The target is a coiled-coil domain-containing protein, SCD2-like, from flowering plants (Mesangiospermae), and the sequence used here may be a single domain of it. Its site is mostly helical: an aromatic patch bordered by arginines, acidic residues and a short loop.

Target sequence: MKSPGDSKYMEAFELGQEESDDVFFKEAWLIYFWRRAKVHGVEEDIAEERLQFWISRSGQTPTSHDAVDVERGLIELRKLGIEQQLWEASRKEVEQASSAHIGNDVAETDSP

The binder is an antibody Fv, starting from: VH: QVQLQESGPGLVKPSETLSLTCTVSGFSIERGFWHWVRQAPGKGLEWLGVILYPGFGEYNTPFTSRLTISVDTSKNQFSLKLSSVTAADTAVYYCAREGQRALHHWGQGTLVTVSS VL: EIVLTQSPDFQSVTPKEKVTITCRASQSVSNILHWYQQKPDQSPKLLIKHTSTLLSGIPSRFSGSGSGTDFTLTINSLEAEDAATYYCQQFLLFPFTFGQGTKLEIK

In silico complex, binder last:
Amino acid sequence: MKSPGDSKYMEAFELGQEESDDVFFKEAWLIYFWRRAKVHGVEEDIAEERLQFWISRSGQTPTSHDAVDVERGLIELRKLGIEQQLWEASRKEVEQASSAHIGNDVAETDSP
Amino acid sequence: QVQLQESGPGLVKPSETLSLTCTVSGFSIERGFWHWVRQAPGKGLEWLGVILYPGFGEYNTPFTSRLTISVDTSKNQFSLKLSSVTAADTAVYYCAREGQRALHHWGQGTLVTVSS
Amino acid sequence: EIVLTQSPDFQSVTPKEKVTITCRASQSVSNILHWYQQKPDQSPKLLIKHTSTLLSGIPSRFSGSGSGTDFTLTINSLEAEDAATYYCQQFLLFPFTFGQGTKLEIK
Repeated sequence: MKSPGDSKYMEAFELGQEESDDVFFKEAWLIYFWRRAKVHGVEEDIAEERLQFWISRSGQTPTSHDAVDVERGLIELRKLGIEQQLWEASRKEVEQASSAHIGNDVAETDSP
Repeated sequence: QVQLQESGPGLVKPSETLSLTCTVSGFSIERGFWHWVRQAPGKGLEWLGVILYPGFGEYNTPFTSRLTISVDTSKNQFSLKLSSVTAADTAVYYCAREGQRALHHWGQGTLVTVSS
Repeated sequence: EIVLTQSPDFQSVTPKEKVTITCRASQSVSNILHWYQQKPDQSPKLLIKHTSTLLSGIPSRFSGSGSGTDFTLTINSLEAEDAATYYCQQFLLFPFTFGQGTKLEIK
């Protein structure tokens, strides 16, 4: 029995517009989250490598192989808990900013 | 065809909150990366921030304490709120959609003047 | 933050001439550099994405080149309608930044 998805059995083919837009969206999602991970110190070593990987793949017309690759990338992002860790880091930053603004709010009593 | 249109008050008093909405047609708000960019009169373009469904956002550094960008999927809209405004916030405000990692679709822009 | 410096700030140009605008980044932006055109009282319009890819409907007299830190927008045989302000933008790292703009006027 032949193996589905084997590159020897299938050539990469051009995607339709809807499929291409979906790949572009998922690549942007991966770049966005790995970029945030790098900036906010979440899994920095992995984030640096993955950011460079997905950036290097951007700007090209996506193929069917790219569609598979972005799905694998999203699975990895979720498996490593990157989205959750960035959410938690964002909450910590808000709490620190709120504490600093409490002092400033006394000086800005007329703010809407 | 994707279209974006800004709406909101053209005049805001100092220290108040500037509030704008971008209405998106021809594309689902849930499937895009949505940006705000502004341009002070006679000046260049300044990126403010980006939002993606359901509410993940990044803001330009000077705005992190004053700027909130949000999405409303029921209206297919995203919004900007900028608190504690001063005359320095007088600008044309543009909403834009990121496509293929560039700002491909832009609204018409709306002038907001901060004045007593 | 990545600073983009355009040159020149302003240029008065005769129709049919070749125009070159440069954009220099304070650090490498790979090829994730875009060019926008903004005519008076209009929103910006994306001309070139990823250094050299012309958007559909943009005249072939526009071209882009460069990599890393040094980028160029070229207009071969300027038309009167090309009078506008041109901005480069890097889209590699937050915050996304624009150059200060280059205003072209027709003599």

Numbering runs sequentially along each chain. All structures and effects are computed rather than measured, and reflect a model's assessment of the predicted interface.

At the start, heavy Phe33, Leu52 and Phe56 cover the patch formed by target Phe25, Trp29, Tyr32 and Phe33, while heavy Glu58 and CDR-L3 meet target Arg35 and Arg36. Each variant is built on, and compared with, the best design so far, called the template.

Heavy E58R makes predicted binding much weaker. In CDR-H2, Glu58 forms a salt bridge with target Arg36 and a hydrogen bond to target His40. Arginine puts a positive charge beside another, the likely reason the model finds no reliable pose.

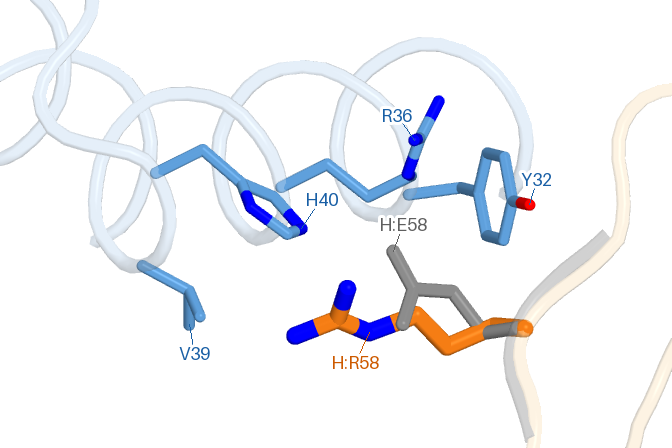
Heavy E58R laid onto the template's pose, with the old side chain gray, the new one orange, and target Tyr32, Arg36, Val39 and His40 blue. Throughout, dashed lines are the polar contacts of just the one model drawn; a bond that most other predictions lack is treated as absent in the text.

Heavy E58M is also predicted to be strongly deleterious. Methionine could lie along target Arg36 without repelling it, yet the complex becomes uncertain, which suggests that losing the negative charge is costly in itself.

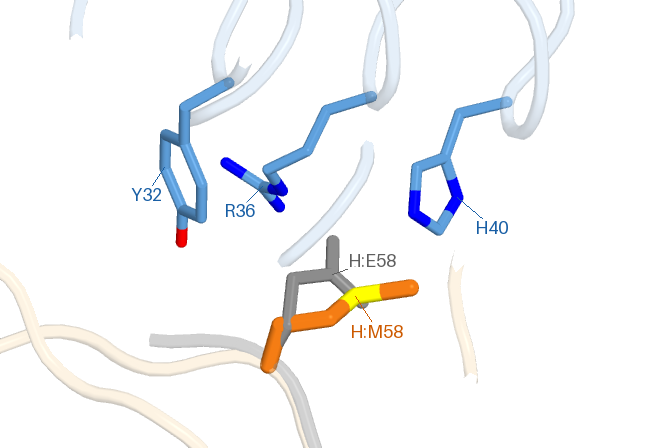
Heavy E58M laid onto the template's pose, near target Tyr32, Arg36 and His40.

The heavy R31H+Q100S variant is far less likely to bind, by the model. Arg31 in CDR-H1 pairs with target Asp22 and rests on Phe25, whereas Gln100 in CDR-H3 only grazes target Phe24. A mostly neutral histidine would probably give up the salt bridge, but there is no dependable pose, and neither mutation can be blamed alone.

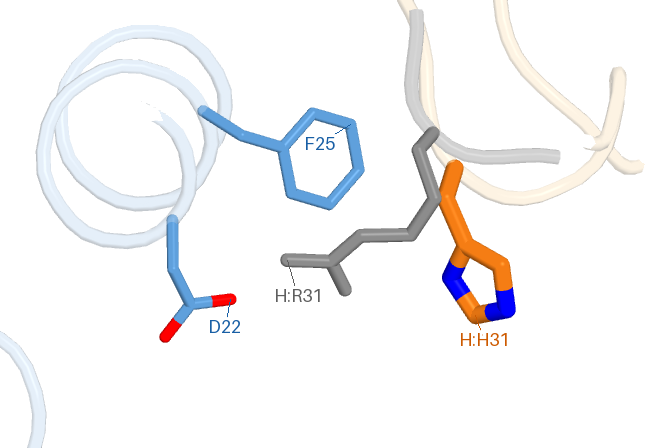
Heavy R31H beside target Asp22 and Phe25.

With heavy E58Q, predicted binding is much weaker. Glutamine keeps the shape of glutamate and can hydrogen-bond, but the model cannot place this variant with confidence. Such a close substitution points to the charge facing target Arg36 as what this template needs.

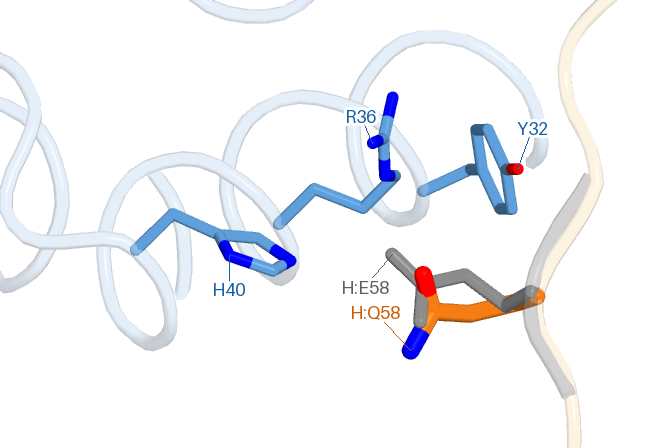
Heavy E58Q overlaid on the template's pose, with target Tyr32, Arg36 and His40.

Heavy G57Q is predicted to be highly deleterious. Gly57 in CDR-H2 hydrogen-bonds through its backbone to target Tyr32. Glutamine has the same backbone groups and may simply fit this loop poorly, though without a trustworthy pose the cause stays open.

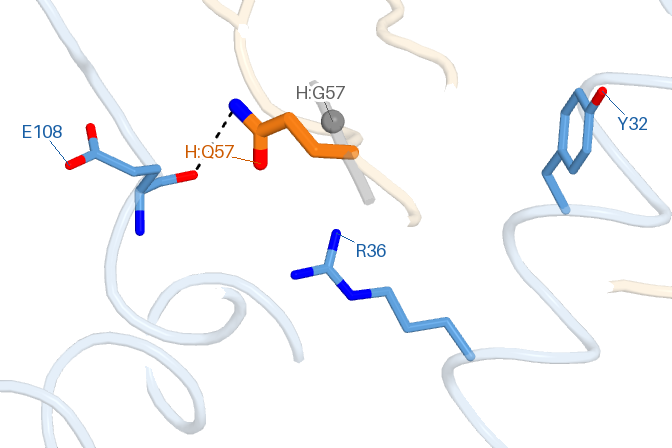
Heavy G57Q with target Tyr32, Arg36 and Glu108.

Light F94Y gives much stronger predicted binding and becomes the template. In CDR-L3, Phe94 lies against target Tyr32, Arg35 and Arg36, and tyrosine keeps the first two. The pose shifts: heavy Glu58 gains a salt bridge to target Arg35 and loses its bond to His40, heavy Phe56 trades target Trp29 for Tyr32, and heavy Arg31 leaves target Phe25. A more polar ring plausibly suits this charged edge, and the benefit may come through the rearrangement.

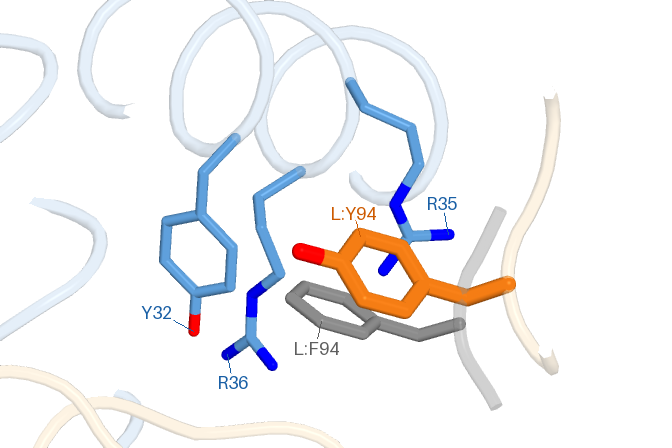
Light F94Y with target Tyr32, Arg35 and Arg36.

Heavy P54R+G57T leaves the design far less likely to bind, by the model. In the template's CDR-H2, Pro54 sits against target Trp87, and the Gly57 backbone bonds to target Tyr32 and Arg36. No reliable pose survives. Exchanging a rigid, nonpolar proline for a flexible cation could disturb the loop, but this pair does not separate the two effects.

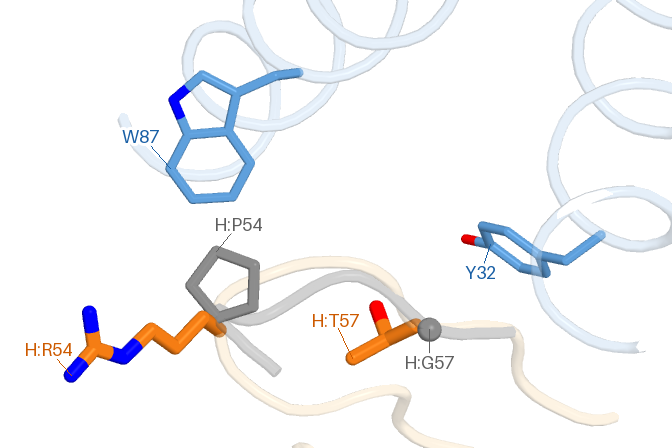
Heavy P54R+G57T laid onto the template's pose, near target Tyr32 and Trp87.

Predicted binding is far weaker with heavy F56E. The phenyl ring nestles among target Tyr32, Phe33, Leu86 and Trp87. Burying a carboxylate among these side chains would be costly, which probably explains why the model no longer settles on a complex.

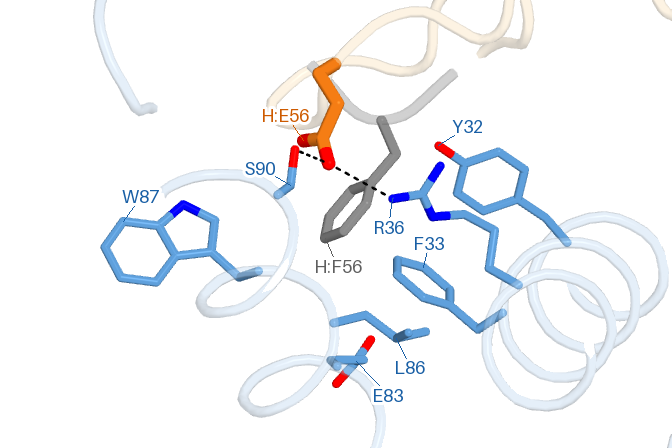
Heavy F56E among target residues including Tyr32, Phe33, Leu86 and Trp87.

Heavy G32L is predicted to be strongly deleterious. This CDR-H1 glycine only brushes target Phe25, while leucine presses against it and the pose moves. The contacts do not explain the loss, and they show that added hydrophobic contact is no guarantee of improvement.

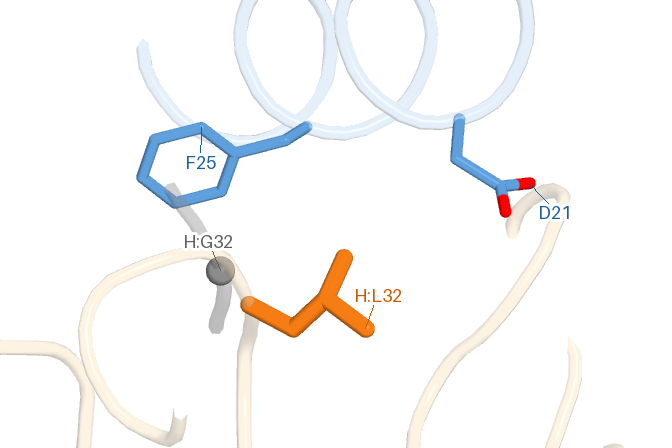
Heavy G32L near target Asp21 and Phe25.

Heavy L52V strengthens predicted binding and is carried forward. Leu52 in CDR-H2 touches target Trp29, Tyr32 and Phe33, whereas valine meets Phe25 and Trp29. In the shifted pose, light His50 also hydrogen-bonds to the backbone of target Ser58. The shorter side chain may let the antibody seat differently while keeping a nonpolar surface against the aromatic patch.

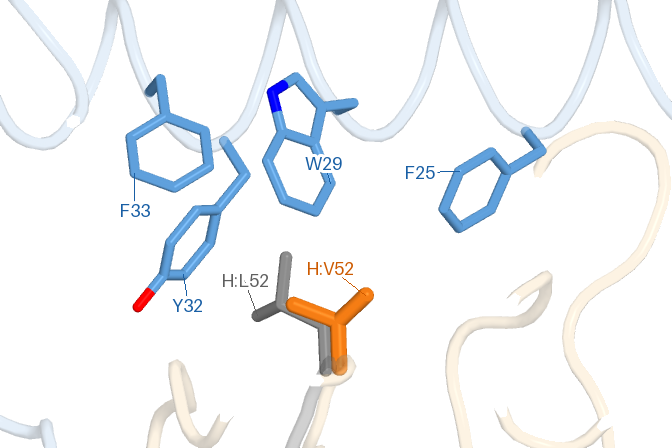
Heavy L52V with target Phe25, Trp29, Tyr32 and Phe33.

Light L92T is predicted to be neutral, so the template stands. Leu92 in CDR-L3 leans on target Ile55, which threonine scarcely reaches. The light His50 bond is lost, while heavy Gln100 gains one to the backbone of target Gln60, so the changes may offset one another.

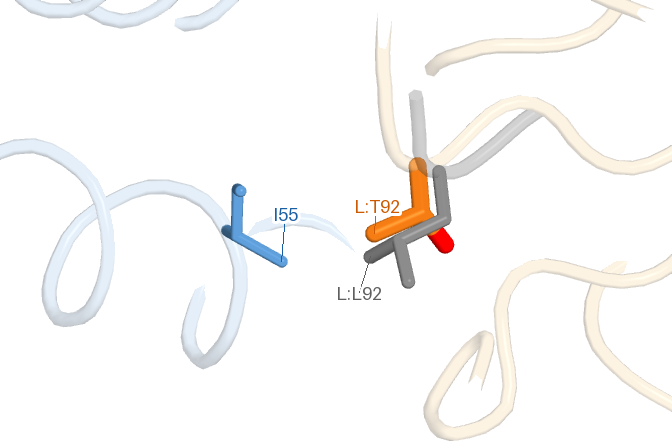
Light L92T beside target Ile55.

Heavy G32H leaves predicted binding about the same and is not kept. Although the pose shifts, histidine only skims target Phe25, as glycine does. Bulk alone therefore seems an inadequate explanation for the leucine result at this position.

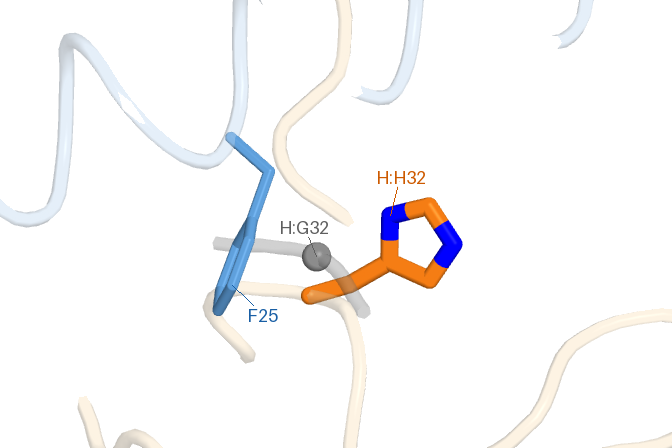
Heavy G32H beside target Phe25.

With heavy R97T, the design is less likely to bind, by the model. Arg97 in CDR-H3 forms a salt bridge with target Asp21, whereas the short, neutral threonine has no lasting contact. As the pose moves, heavy Gln100 leaves target Phe24 and the light His50 bond disappears. New contacts, including heavy Arg101 against target Glu27, apparently do not compensate.

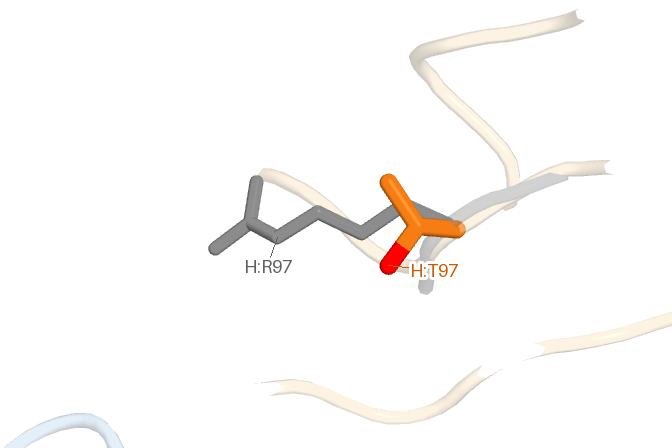
Heavy R97T, with the old binder laid onto the new pose and no target residue close enough to draw.

Heavy Y59F is neutral in the prediction and is left behind. Tyr59 in CDR-H2 has no consistent partner, and phenylalanine only grazes target Ile102 and Gly103. The shifted pose gains a bond from the light Leu92 backbone to target Arg35, but brings heavy Arg101 near that same positive charge and drops the light His50 bond. The hydroxyl seems dispensable.

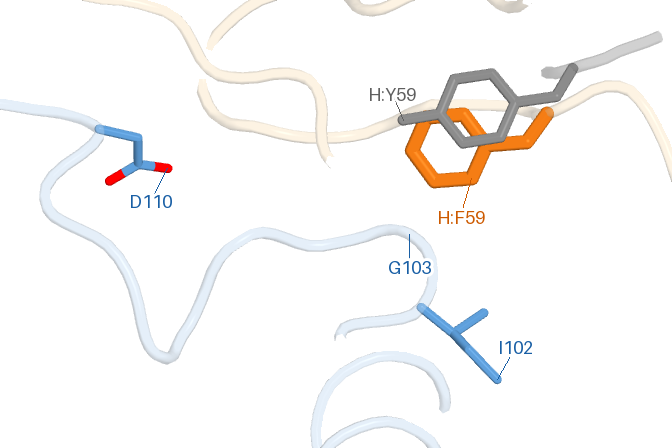
Heavy Y59F with target Ile102, Gly103 and Asp110.

For heavy E58D + light I32L, predicted binding is essentially unchanged, and the template stays. In this template heavy Glu58 merely brushes target Tyr32, while aspartate forms a salt bridge with target Arg35. Either residue at light position 32, in CDR-L1, lightly touches target Ile55 and Ser58, and the light His50 bond is again lost. The result fits the idea that charge matters more than length at heavy position 58.

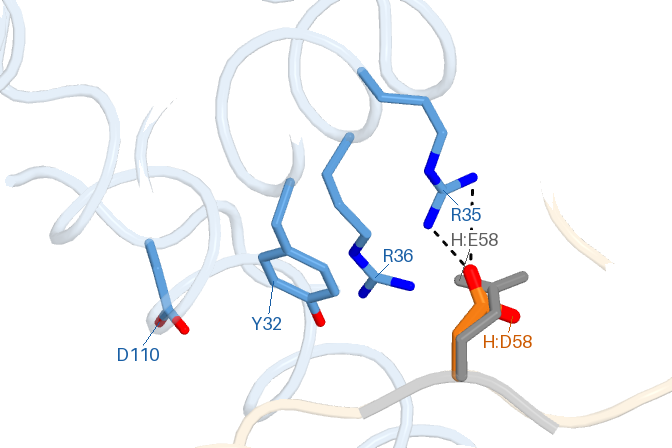
Heavy E58D with target Tyr32, Arg35, Arg36 and Asp110.

Light Y94Q weakens predicted binding. Tyrosine lies against target Tyr32 and Arg35. Glutamine stays on Arg35 and even hydrogen-bonds to it, but gives up Tyr32. Contacts from CDR-H2 rearrange, with the backbone bond to target Tyr32 passing from heavy Gly57 to Phe56. Polarity alone appears insufficient here without the aromatic ring.

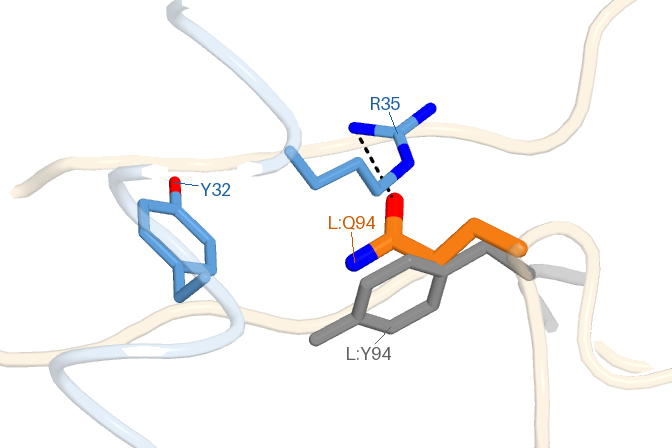
Light Y94Q beside target Tyr32 and Arg35.

Heavy F33Y is predicted to be severely deleterious. This CDR-H1 ring sits at the heart of the site, against target Phe25, Ala28, Trp29 and Tyr32, and with tyrosine the model finds no convincing pose. The hydroxyl probably lacks room or a polar partner here, in contrast to the same substitution at light position 94.

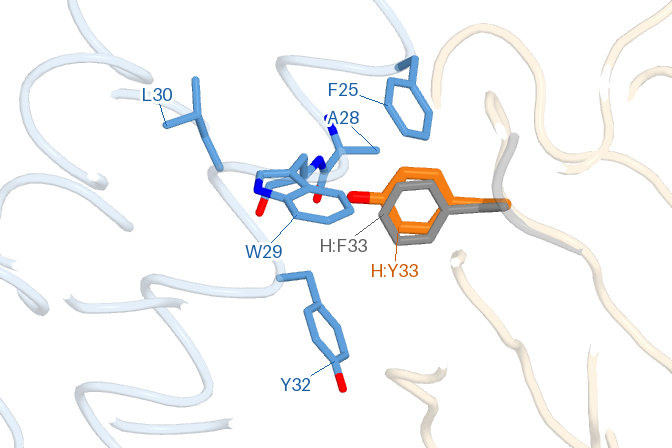
Heavy F33Y laid onto the template's pose, among target Phe25, Ala28, Trp29, Leu30 and Tyr32.

Heavy G57T + light L93D is more likely to bind, by the model, and both mutations are kept. Heavy Thr57 preserves the backbone bond to target Tyr32. Light Leu93 in CDR-L3 has no stable contact, whereas aspartate forms a salt bridge with target Arg35. Heavy Gln100 gains bonds to the backbone of target Ser58 and Gln60 as light His50 loses its own. The new charge pair is a plausible cause, though neither mutation is tested alone. Glycine is evidently not essential at heavy position 57.

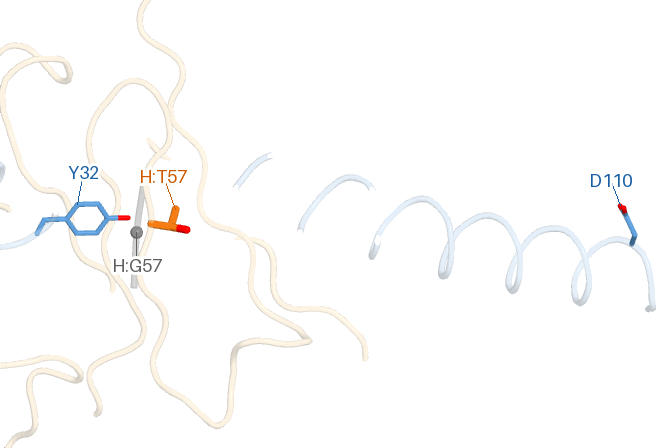
Heavy G57T with target Tyr32 and Asp110.

The best design overall carries heavy L52V+G57T and light L93D+F94Y. Its interface is modelled with confidence, and its predicted binding is much stronger than that of the start.

Its sequence is: VH: QVQLQESGPGLVKPSETLSLTCTVSGFSIERGFWHWVRQAPGKGLEWLGVIVYPGFTEYNTPFTSRLTISVDTSKNQFSLKLSSVTAADTAVYYCAREGQRALHHWGQGTLVTVSS VL: EIVLTQSPDFQSVTPKEKVTITCRASQSVSNILHWYQQKPDQSPKLLIKHTSTLLSGIPSRFSGSGSGTDFTLTINSLEAEDAATYYCQQFLDYPFTFGQGTKLEIK

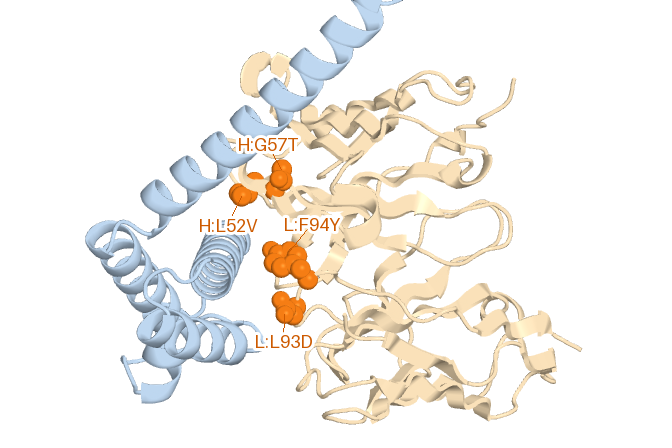
The whole final complex, with the target pale blue, the binder pale orange and the side chains that differ from the start as orange spheres.

Against this target, the predictions favor a nonpolar center with complementary charges around it. The aromatic patch is best covered by phenylalanines at heavy positions 33 and 56 and a compact valine at heavy 52. Target Arg35 and Arg36 are best met by acidic side chains at heavy 58 and probably light 93, alongside a tyrosine at light 94. Target Asp21 pairs with arginine at heavy 97, while heavy Gln100 and Arg101 engage the region around target Ser58.

The predictions argue against a neutral or positive residue at heavy 58, a hydroxyl on the ring at heavy 33, an acid at heavy 56, and the loss of heavy Arg97 or of the ring at light 94. Heavy positions 32 and 57 need judging one residue at a time: histidine at 32 and, alongside light Asp93, threonine at 57 are accommodated, whereas leucine at 32 and glutamine at 57 are best avoided.